The binder covered a patch of helices and loops on a Spiroplasma serine/threonine-protein phosphatase, where aromatic and aliphatic side chains lay among lysines and other polar residues. All structures here were predictions, and the binding outcomes were computed from their interfaces, not measured.

Target sequence: MNVVASYKTDIGTFRRENQDSFVFLKNKTGQALAVVCDGLGGHNCGDIASSMAVAMLKNFFNQTEWKKIKTDDQIYDWLRTSVETIQQEMNEYSVSHEEANDMGTTMVITLIANHKAYLVNIGDSRAYMFNDKGLKQLTSDHNILNLYLKNNPEKLAEMDVNKTYWKALTSALGPIKNLTIDIFDLSITTPSYFLLTSDGVHDFLEEWEISHILEKNSSLKSKVKMLIKQALSNVSTDNLTAMLLLVKD

Starting minibinder, 71 residues: RDPSDYKAVLRATNEEGDELEVYIEDEGDEFIVYIYLGDDKIAELYFLKISHAISDLRENGFTVEILMLKN

The predicted pose of the binder on its target:
Amino acid sequence: MNVVASYKTDIGTFRRENQDSFVFLKNKTGQALAVVCDGLGGHNCGDIASSMAVAMLKNFFNQTEWKKIKTDDQIYDWLRTSVETIQQEMNEYSVSHEEANDMGTTMVITLIANHKAYLVNIGDSRAYMFNDKGLKQLTSDHNILNLYLKNNPEKLAEMDVNKTYWKALTSALGPIKNLTIDIFDLSITTPSYFLLTSDGVHDFLEEWEISHILEKNSSLKSKVKMLIKQALSNVSTDNLTAMLLLVKD
Amino acid sequence: RDPSDYKAVLRATNEEGDELEVYIEDEGDEFIVYIYLGDDKIAELYFLKISHAISDLRENGFTVEILMLKN
């Protein structure tokens, strides 16, 4: 499998700093790692959290002997251990830096290995897949709405789902955050796109707008530029990050 | 739900005027935070300290009022 990527990040029109962080890595043994983290917290604390998470994942990826990691369970263990180590490092950082106590970040990961995609989600950043069957959101947002509907799916018809309290975040990495880690996998048919976004992108795009951009006969770079441009045109109020992977034979 | 059965009771209000009631139970190692919309429990979250739960609500855009807090 060959994996190529393009990405774009934008501070947006309403923020004084960009607290999103991201990385795309490939190695010589055929693994690829894509990560988007949306930093949370007061001034600078979110930037520290998201950049720490990305830097540590980059180090873990580069230091791992991937030839020894063959099974789904071994990859799941690697992902879970990596996330838990990052959480522990944030806990230790806050002990010596009280101003960073409320630091936090979302995290969405796509790891390409063994003809499969392995997904991690913490929070409300997203991963999508796009192929000949259309666009599919792979991750489920960690918010009050999805938490409630998990055990009360019949209530959807009665709810005013547009209320902003439904979008309240229920999971993040951070010293004082509630943490829920979703890990799962899927088989890849080629060619397939994987799109990772922070909420400044996807909260300001309908799924049909995303599909329309992705299905154009254009480069990955052009597609990510169009996603950011369209979300800004829809008056995005947040930092914007989009990372687009193409997995092909 | 009887306030006297809980460690703390909060009121969380957003800019749109929506109001949630928050009931916090001390389970020893952590606090269980129950979020209510009227009579419906819409979330159950876990925090090490009550102050962490209050900070989380504020980051989600709520103004938090403490209605009751046991020593």

Each step made replacements in the reference, the best design up to that point, and was judged against it.

## Step 1: D40K+F62W

D40K+F62W was predicted to bind far more weakly. The binder's loop residue Phe62 had rested against target Tyr165, while Asp40, on strand 4, only grazed target Tyr148 and Lys155. The variant could not be placed reliably on the target. Either the bulkier ring or the reversed charge may have been responsible.

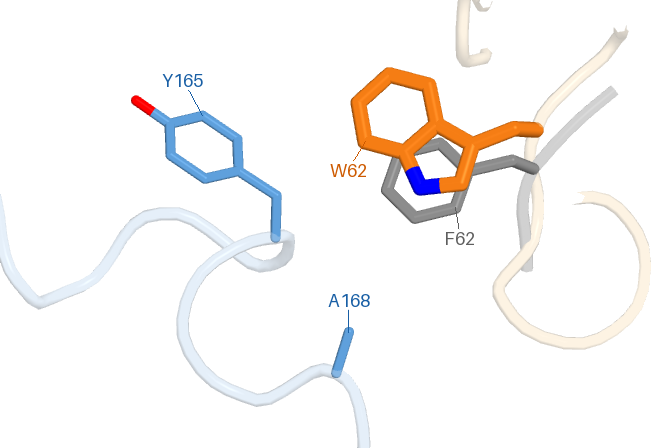
F62W beside target Tyr165 and Ala168, with the old side chain gray, the new one orange and target residues blue. Only one of the repeated predictions is pictured each time, with dashes for its possible hydrogen bonds; the discussion ignores those that don't recur across predictions.

## Step 2: D18Y

D18Y was predicted to be strongly deleterious. On binder strand 2, Asp18 had formed a salt bridge with target Lys163 and also touched Tyr165. Tyrosine cannot supply that charge, but with no dependable model of the new complex, the cause remained uncertain.

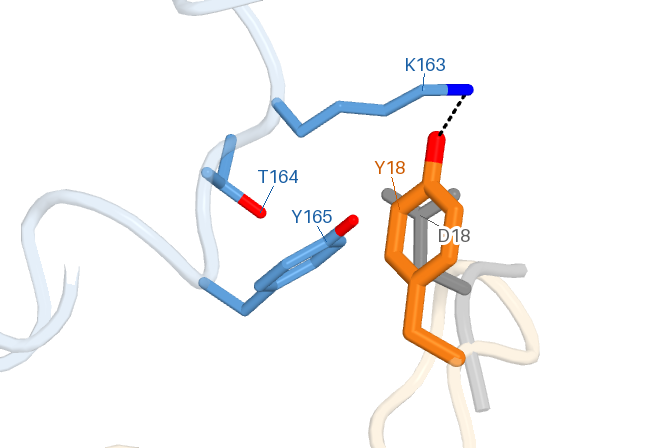
D18Y with target Lys163, Thr164 and Tyr165.

## Step 3: H52V

With H52V, the design was predicted to bind more weakly. His52, on the binder's helix, had leaned on target Ile176, and valine reached both Ile176 and Lys177. Binder Leu48 and Lys49 also met Ile176, while the salt bridge to Lys177 passed from binder Glu59 to Asp56. This suggested a less favorable seating of the helix despite the added contacts.

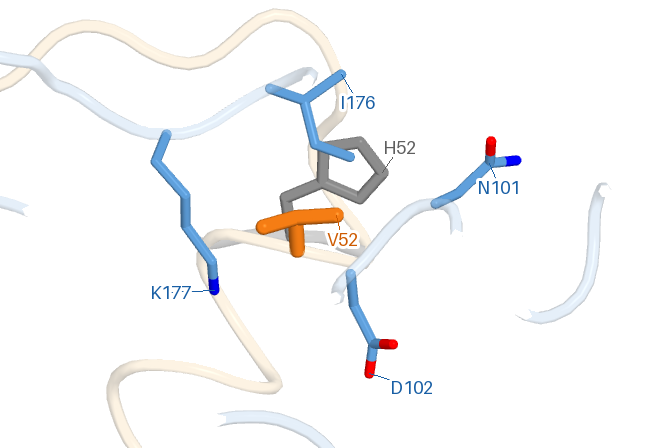
H52V near target Asn101, Asp102, Ile176 and Lys177, with the old binder laid onto the new pose.

## Step 4: L45N+F47T

Much weaker binding was predicted for L45N+F47T. On binder strand 4, Leu45 had covered target Thr170 and Phe47 had lain against target Asn178. No credible bound arrangement emerged afterward. The polar replacements probably offered too little hydrophobic surface, though their effects could not be separated.

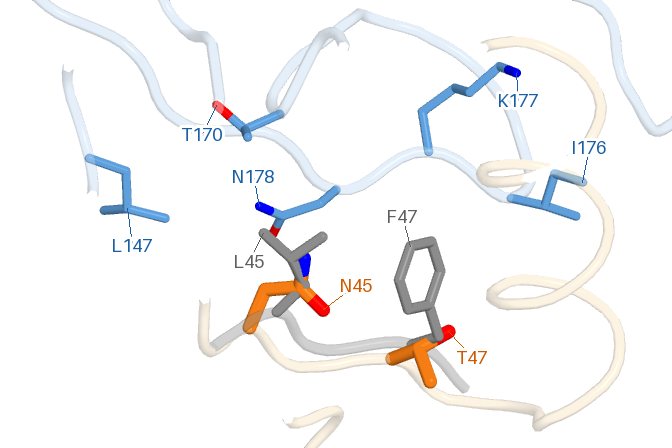
L45N+F47T among target Leu147, Thr170, Ile176, Lys177 and Asn178.

## Step 5: D18G+H52L

D18G+H52L was predicted to be severely deleterious. Glycine removed the binder side chain that had paired with target Lys163, and leucine replaced the ring beside target Ile176. The binder's position became uncertain. Glycine can also loosen a strand, but either replacement could have done the damage.

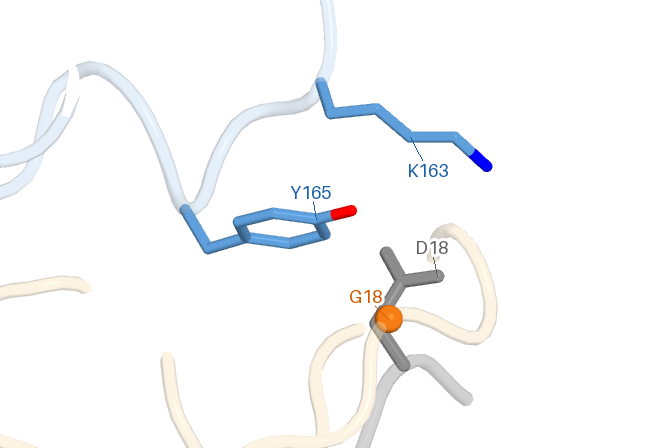
D18G next to target Lys163 and Tyr165.

## Step 6: F47L+D56G

The F47L+D56G variant was predicted to bind much more weakly. It lost the ring against target Asn178 and a helix aspartate that had only brushed target Leu169, and it gave no trustworthy complex. Reduced packing and a helix destabilized by glycine were both plausible causes.

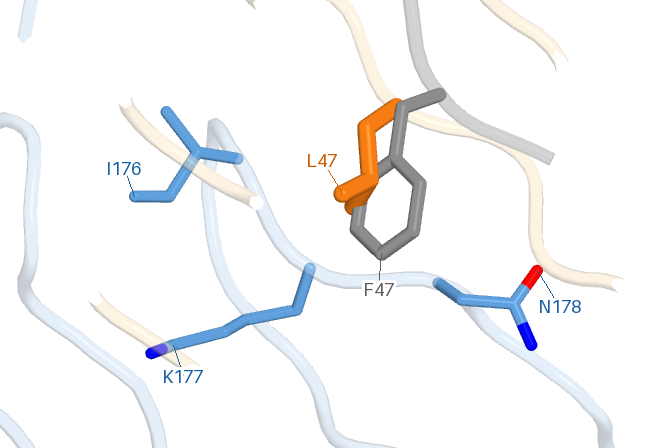
F47L facing target Ile176, Lys177 and Asn178.

## Step 7: I32A

I32A was predicted to be beneficial, and this variant replaced the start as the reference. Neither isoleucine nor alanine at this site on binder strand 3 made lasting contact with the target. The contacts therefore did not explain the gain, which may have arisen within the binder's own fold.

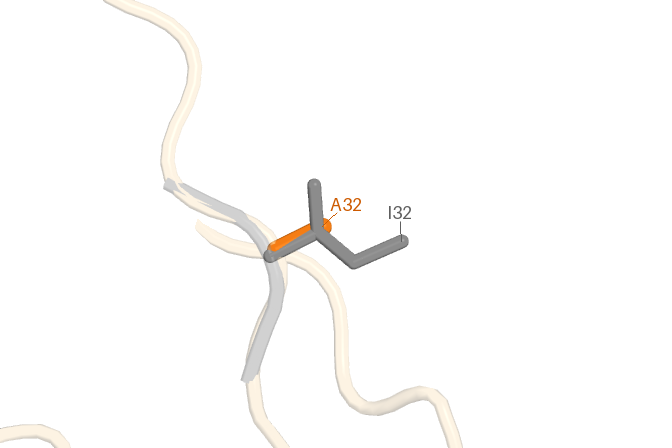
I32A, with no target residue near enough to be drawn.

## Step 8: H52I+F62I

For H52I+F62I, predicted binding was far weaker. The binder's His52 and Phe62 had met target Ile176 and Tyr165, respectively, and the variant had no well-defined placement. Branched isoleucine may have been a poor substitute for a flat ring at either site or both.

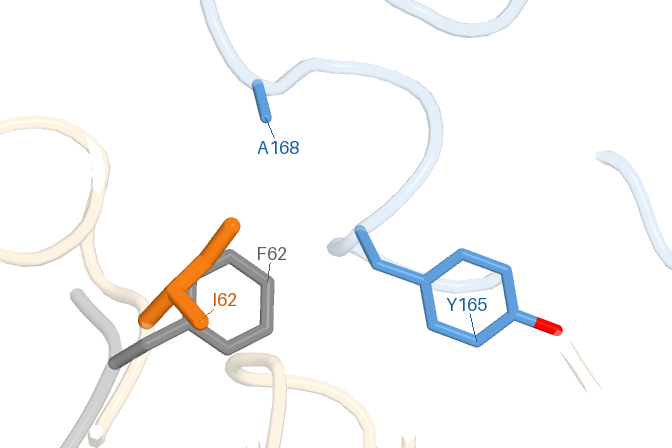
F62I by target Tyr165 and Ala168, with the variant laid onto the earlier design's pose.

## Step 9: D18S

D18S was predicted to be highly deleterious. Serine lacked the charge with which binder Asp18 had engaged target Lys163, and it offered less surface for Lys163 and Tyr165. Those losses together were a possible explanation, although the new contacts could not be modelled reliably.

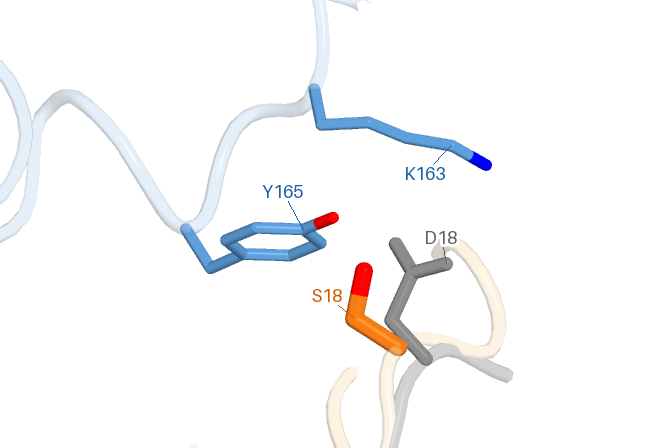
D18S near target Lys163 and Tyr165, with the variant superimposed on the earlier design's pose.

## Step 10: D18F

D18F was predicted to be neutral and was not carried forward. Phenylalanine gave up the salt bridge but still touched target Lys163 and Tyr165, and it reached Trp166. Binder Glu16 gained hydrogen bonds to target Lys163 and Thr164, whereas binder Leu37 left Tyr165, and Ile42 and Ala43 left target Ile144. The gains apparently offset the losses, so the charge was not indispensable. The contacts did not reveal why the similar tyrosine had fared so badly in the starting design.

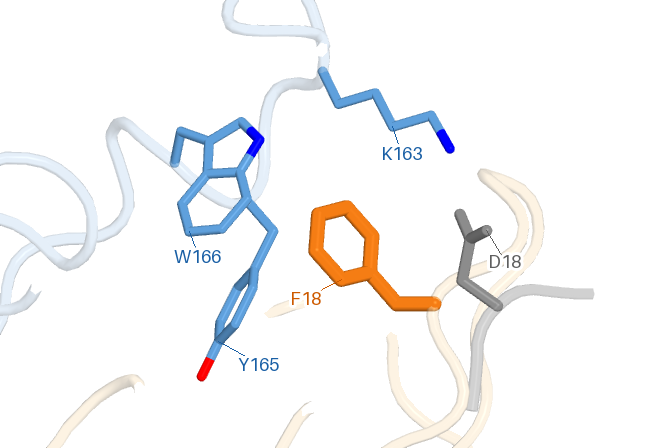
D18F with target Lys163, Tyr165 and Trp166, the old binder overlaid on the new pose.

## Step 11: F47Y+S55T

F47Y+S55T was predicted to bind more tightly and became the reference. Binder Tyr47 kept an aromatic ring against target Asn178. On the helix, Ser55 had scarcely reached target Ile176, whereas Thr55 settled against it, and neighboring Asp56 gained a salt bridge to target Lys177. Threonine's extra methyl group plausibly suited the hydrophobic isoleucine, but neither replacement was tested alone.

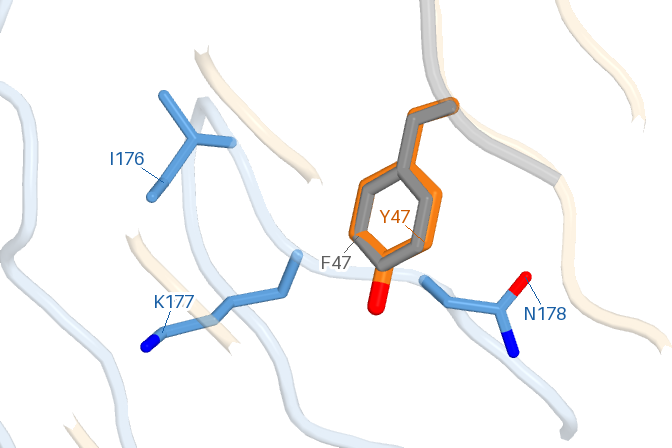
F47Y alongside target Ile176, Lys177 and Asn178.

## Step 12: E44A+L45T

Weaker binding was predicted for E44A+L45T. On binder strand 4, Ala44 skimmed target Leu147 as glutamate had, and Thr45 retained leucine's partners, target Thr170 and Asn178. Binder Leu20 and Asn60 even gained packing against target Tyr165 and Leu169, respectively. The contacts thus gave no clear explanation, though threonine may have filled the space less well than leucine.

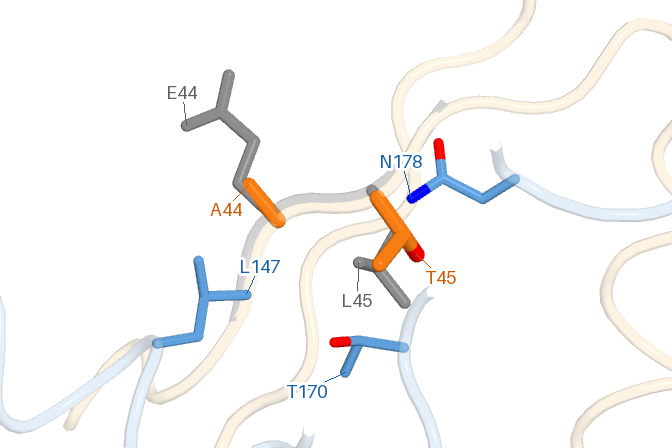
E44A+L45T opposite target Leu147, Thr170 and Asn178.

## Step 13: L45K+T55N

L45K+T55N was predicted to be strongly deleterious. Binder Leu45 had nestled against target Thr170 and Asn178, and Thr55 against target Ile176. The variant yielded no convincing complex. Burying a lysine charge could have been costly, as could presenting an amide to the isoleucine in place of a methyl group.

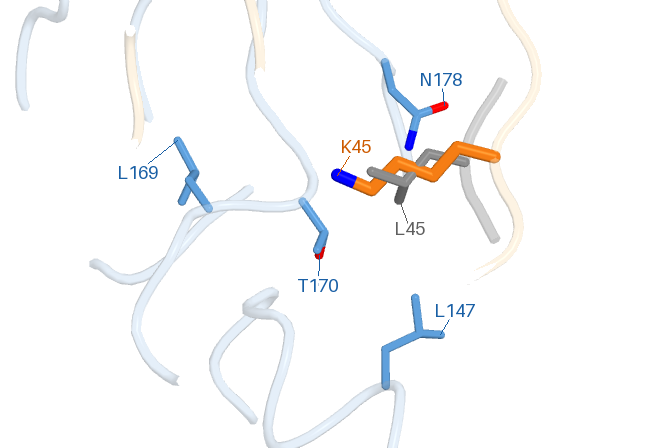
L45K amid target Leu147, Leu169, Thr170 and Asn178.

## Step 14: Y47E

Y47E left the design predicted to bind far more weakly. The binder lost its ring against target Asn178 and could no longer be positioned with confidence. Although target Lys177 was nearby, a negative charge did not compensate, which suggested that this site favored broad aromatic packing.

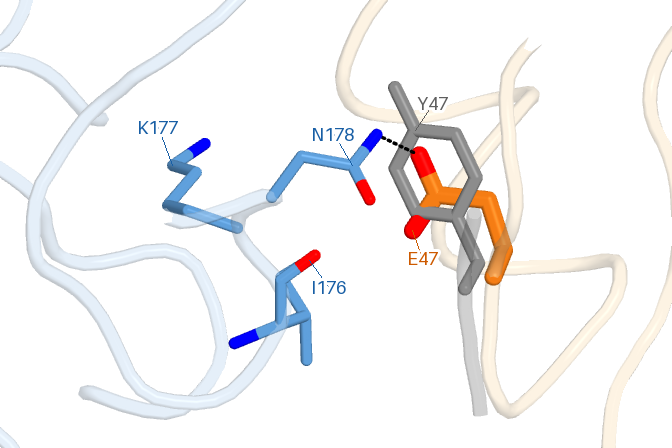
Y47E close to target Ile176, Lys177 and Asn178.

## Step 15: Y34Q+I50V

Tighter binding was predicted for Y34Q+I50V, and both replacements entered the reference. Binder positions 34, on strand 3, and 50, on the helix, had no persistent target contact before or after. Binder Asn60 picked up packing against target Leu169, but that had also happened in step 12, so the source of the benefit was unclear and probably indirect.

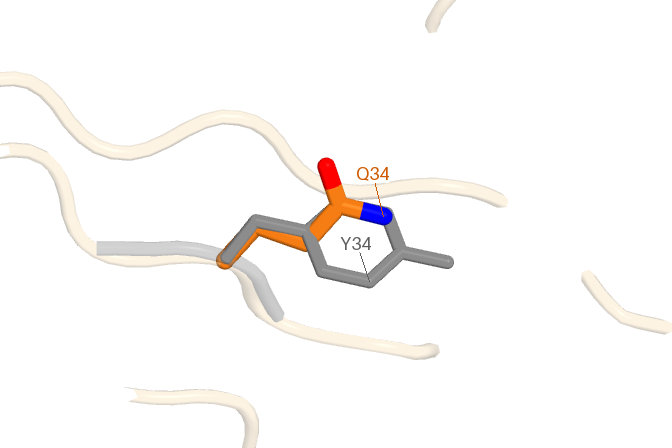
Y34Q, with no target residue within drawing distance.

## Step 16: N60G

N60G was predicted to be deleterious. From the binder's helix, Asn60 had fitted against target Ala168 and Leu169 and hydrogen-bonded to the Leu169 backbone. Glycine maintained none of this. The loss likely reflected how well a side-chain amide suits the exposed backbone of a loop.

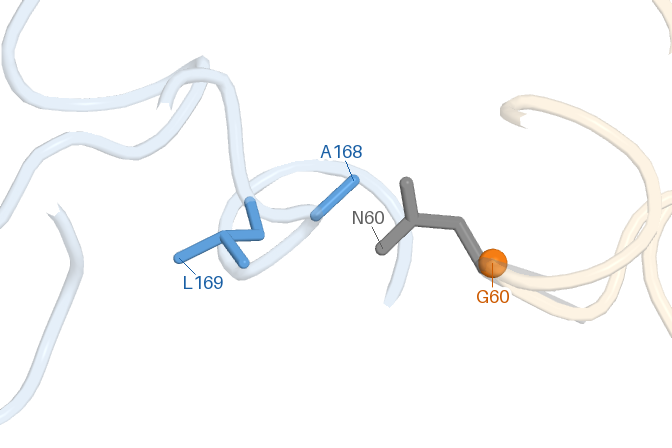
N60G beside target Ala168 and Leu169.

## Step 17: I42S+N60F

I42S+N60F was predicted to bind much more weakly. Ile42, on binder strand 4, had sat among target Ile144, Tyr148 and Trp166, whereas serine kept only Tyr148, adding a hydrogen bond between their backbones. Binder Phe60 touched target Ala168 but lost asparagine's packing and hydrogen bond with Leu169.

Elsewhere, binder Leu37 moved from target Tyr165 to Trp166, and binder Asp18 also left Tyr165. Binder Asn14 lost its hydrogen bond to target Thr164, while Glu16 and Asp40 formed new ones to target Thr164 and Tyr148, respectively. These apparently could not offset the losses, which could not be assigned to one replacement.

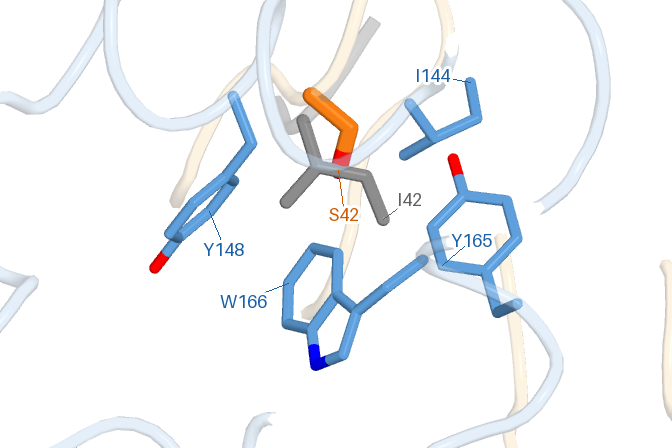
I42S with target Ile144, Tyr148, Tyr165 and Trp166.

## What the target favored

The best design came from step 15. It carried I32A+Y34Q+F47Y+I50V+S55T and was predicted to bind far more tightly than the start.

Final sequence: RDPSDYKAVLRATNEEGDELEVYIEDEGDEFAVQIYLGDDKIAELYYLKVSHAITDLRENGFTVEILMLKN

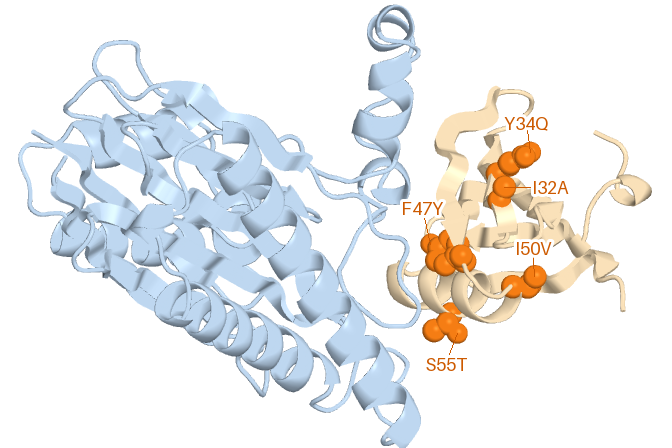
The final complex, with the target pale blue, the binder pale orange and side chains that differ from the start as orange spheres.

The predictions favored hydrophobic side chains along binder strand 4: Ile42 against target Ile144, Tyr148 and Trp166, Leu45 against Thr170 and Asn178, and an aromatic residue at position 47 against Lys177 and Asn178. The backbone of binder Tyr46 also hydrogen-bonded to Asn178. On the binder's helix, they favored His52 and Thr55 beside target Ile176 and the Asn60 amide at the backbone of target Leu169, with acidic Asp56 and Glu59 pairing with target Lys177.

Binder Leu20, Leu37 and Phe62 gathered around target Tyr165, while Asn14 and Glu16 hydrogen-bonded to target Thr164. Binder position 18 accepted aspartate or phenylalanine, but neither serine nor tyrosine. The predictions also disfavored glutamate at binder position 47, valine at 52 and glycine at 60. Polar residues at 42 or 45 and substitutes for Phe62 likewise looked best avoided, although that evidence came only from paired replacements.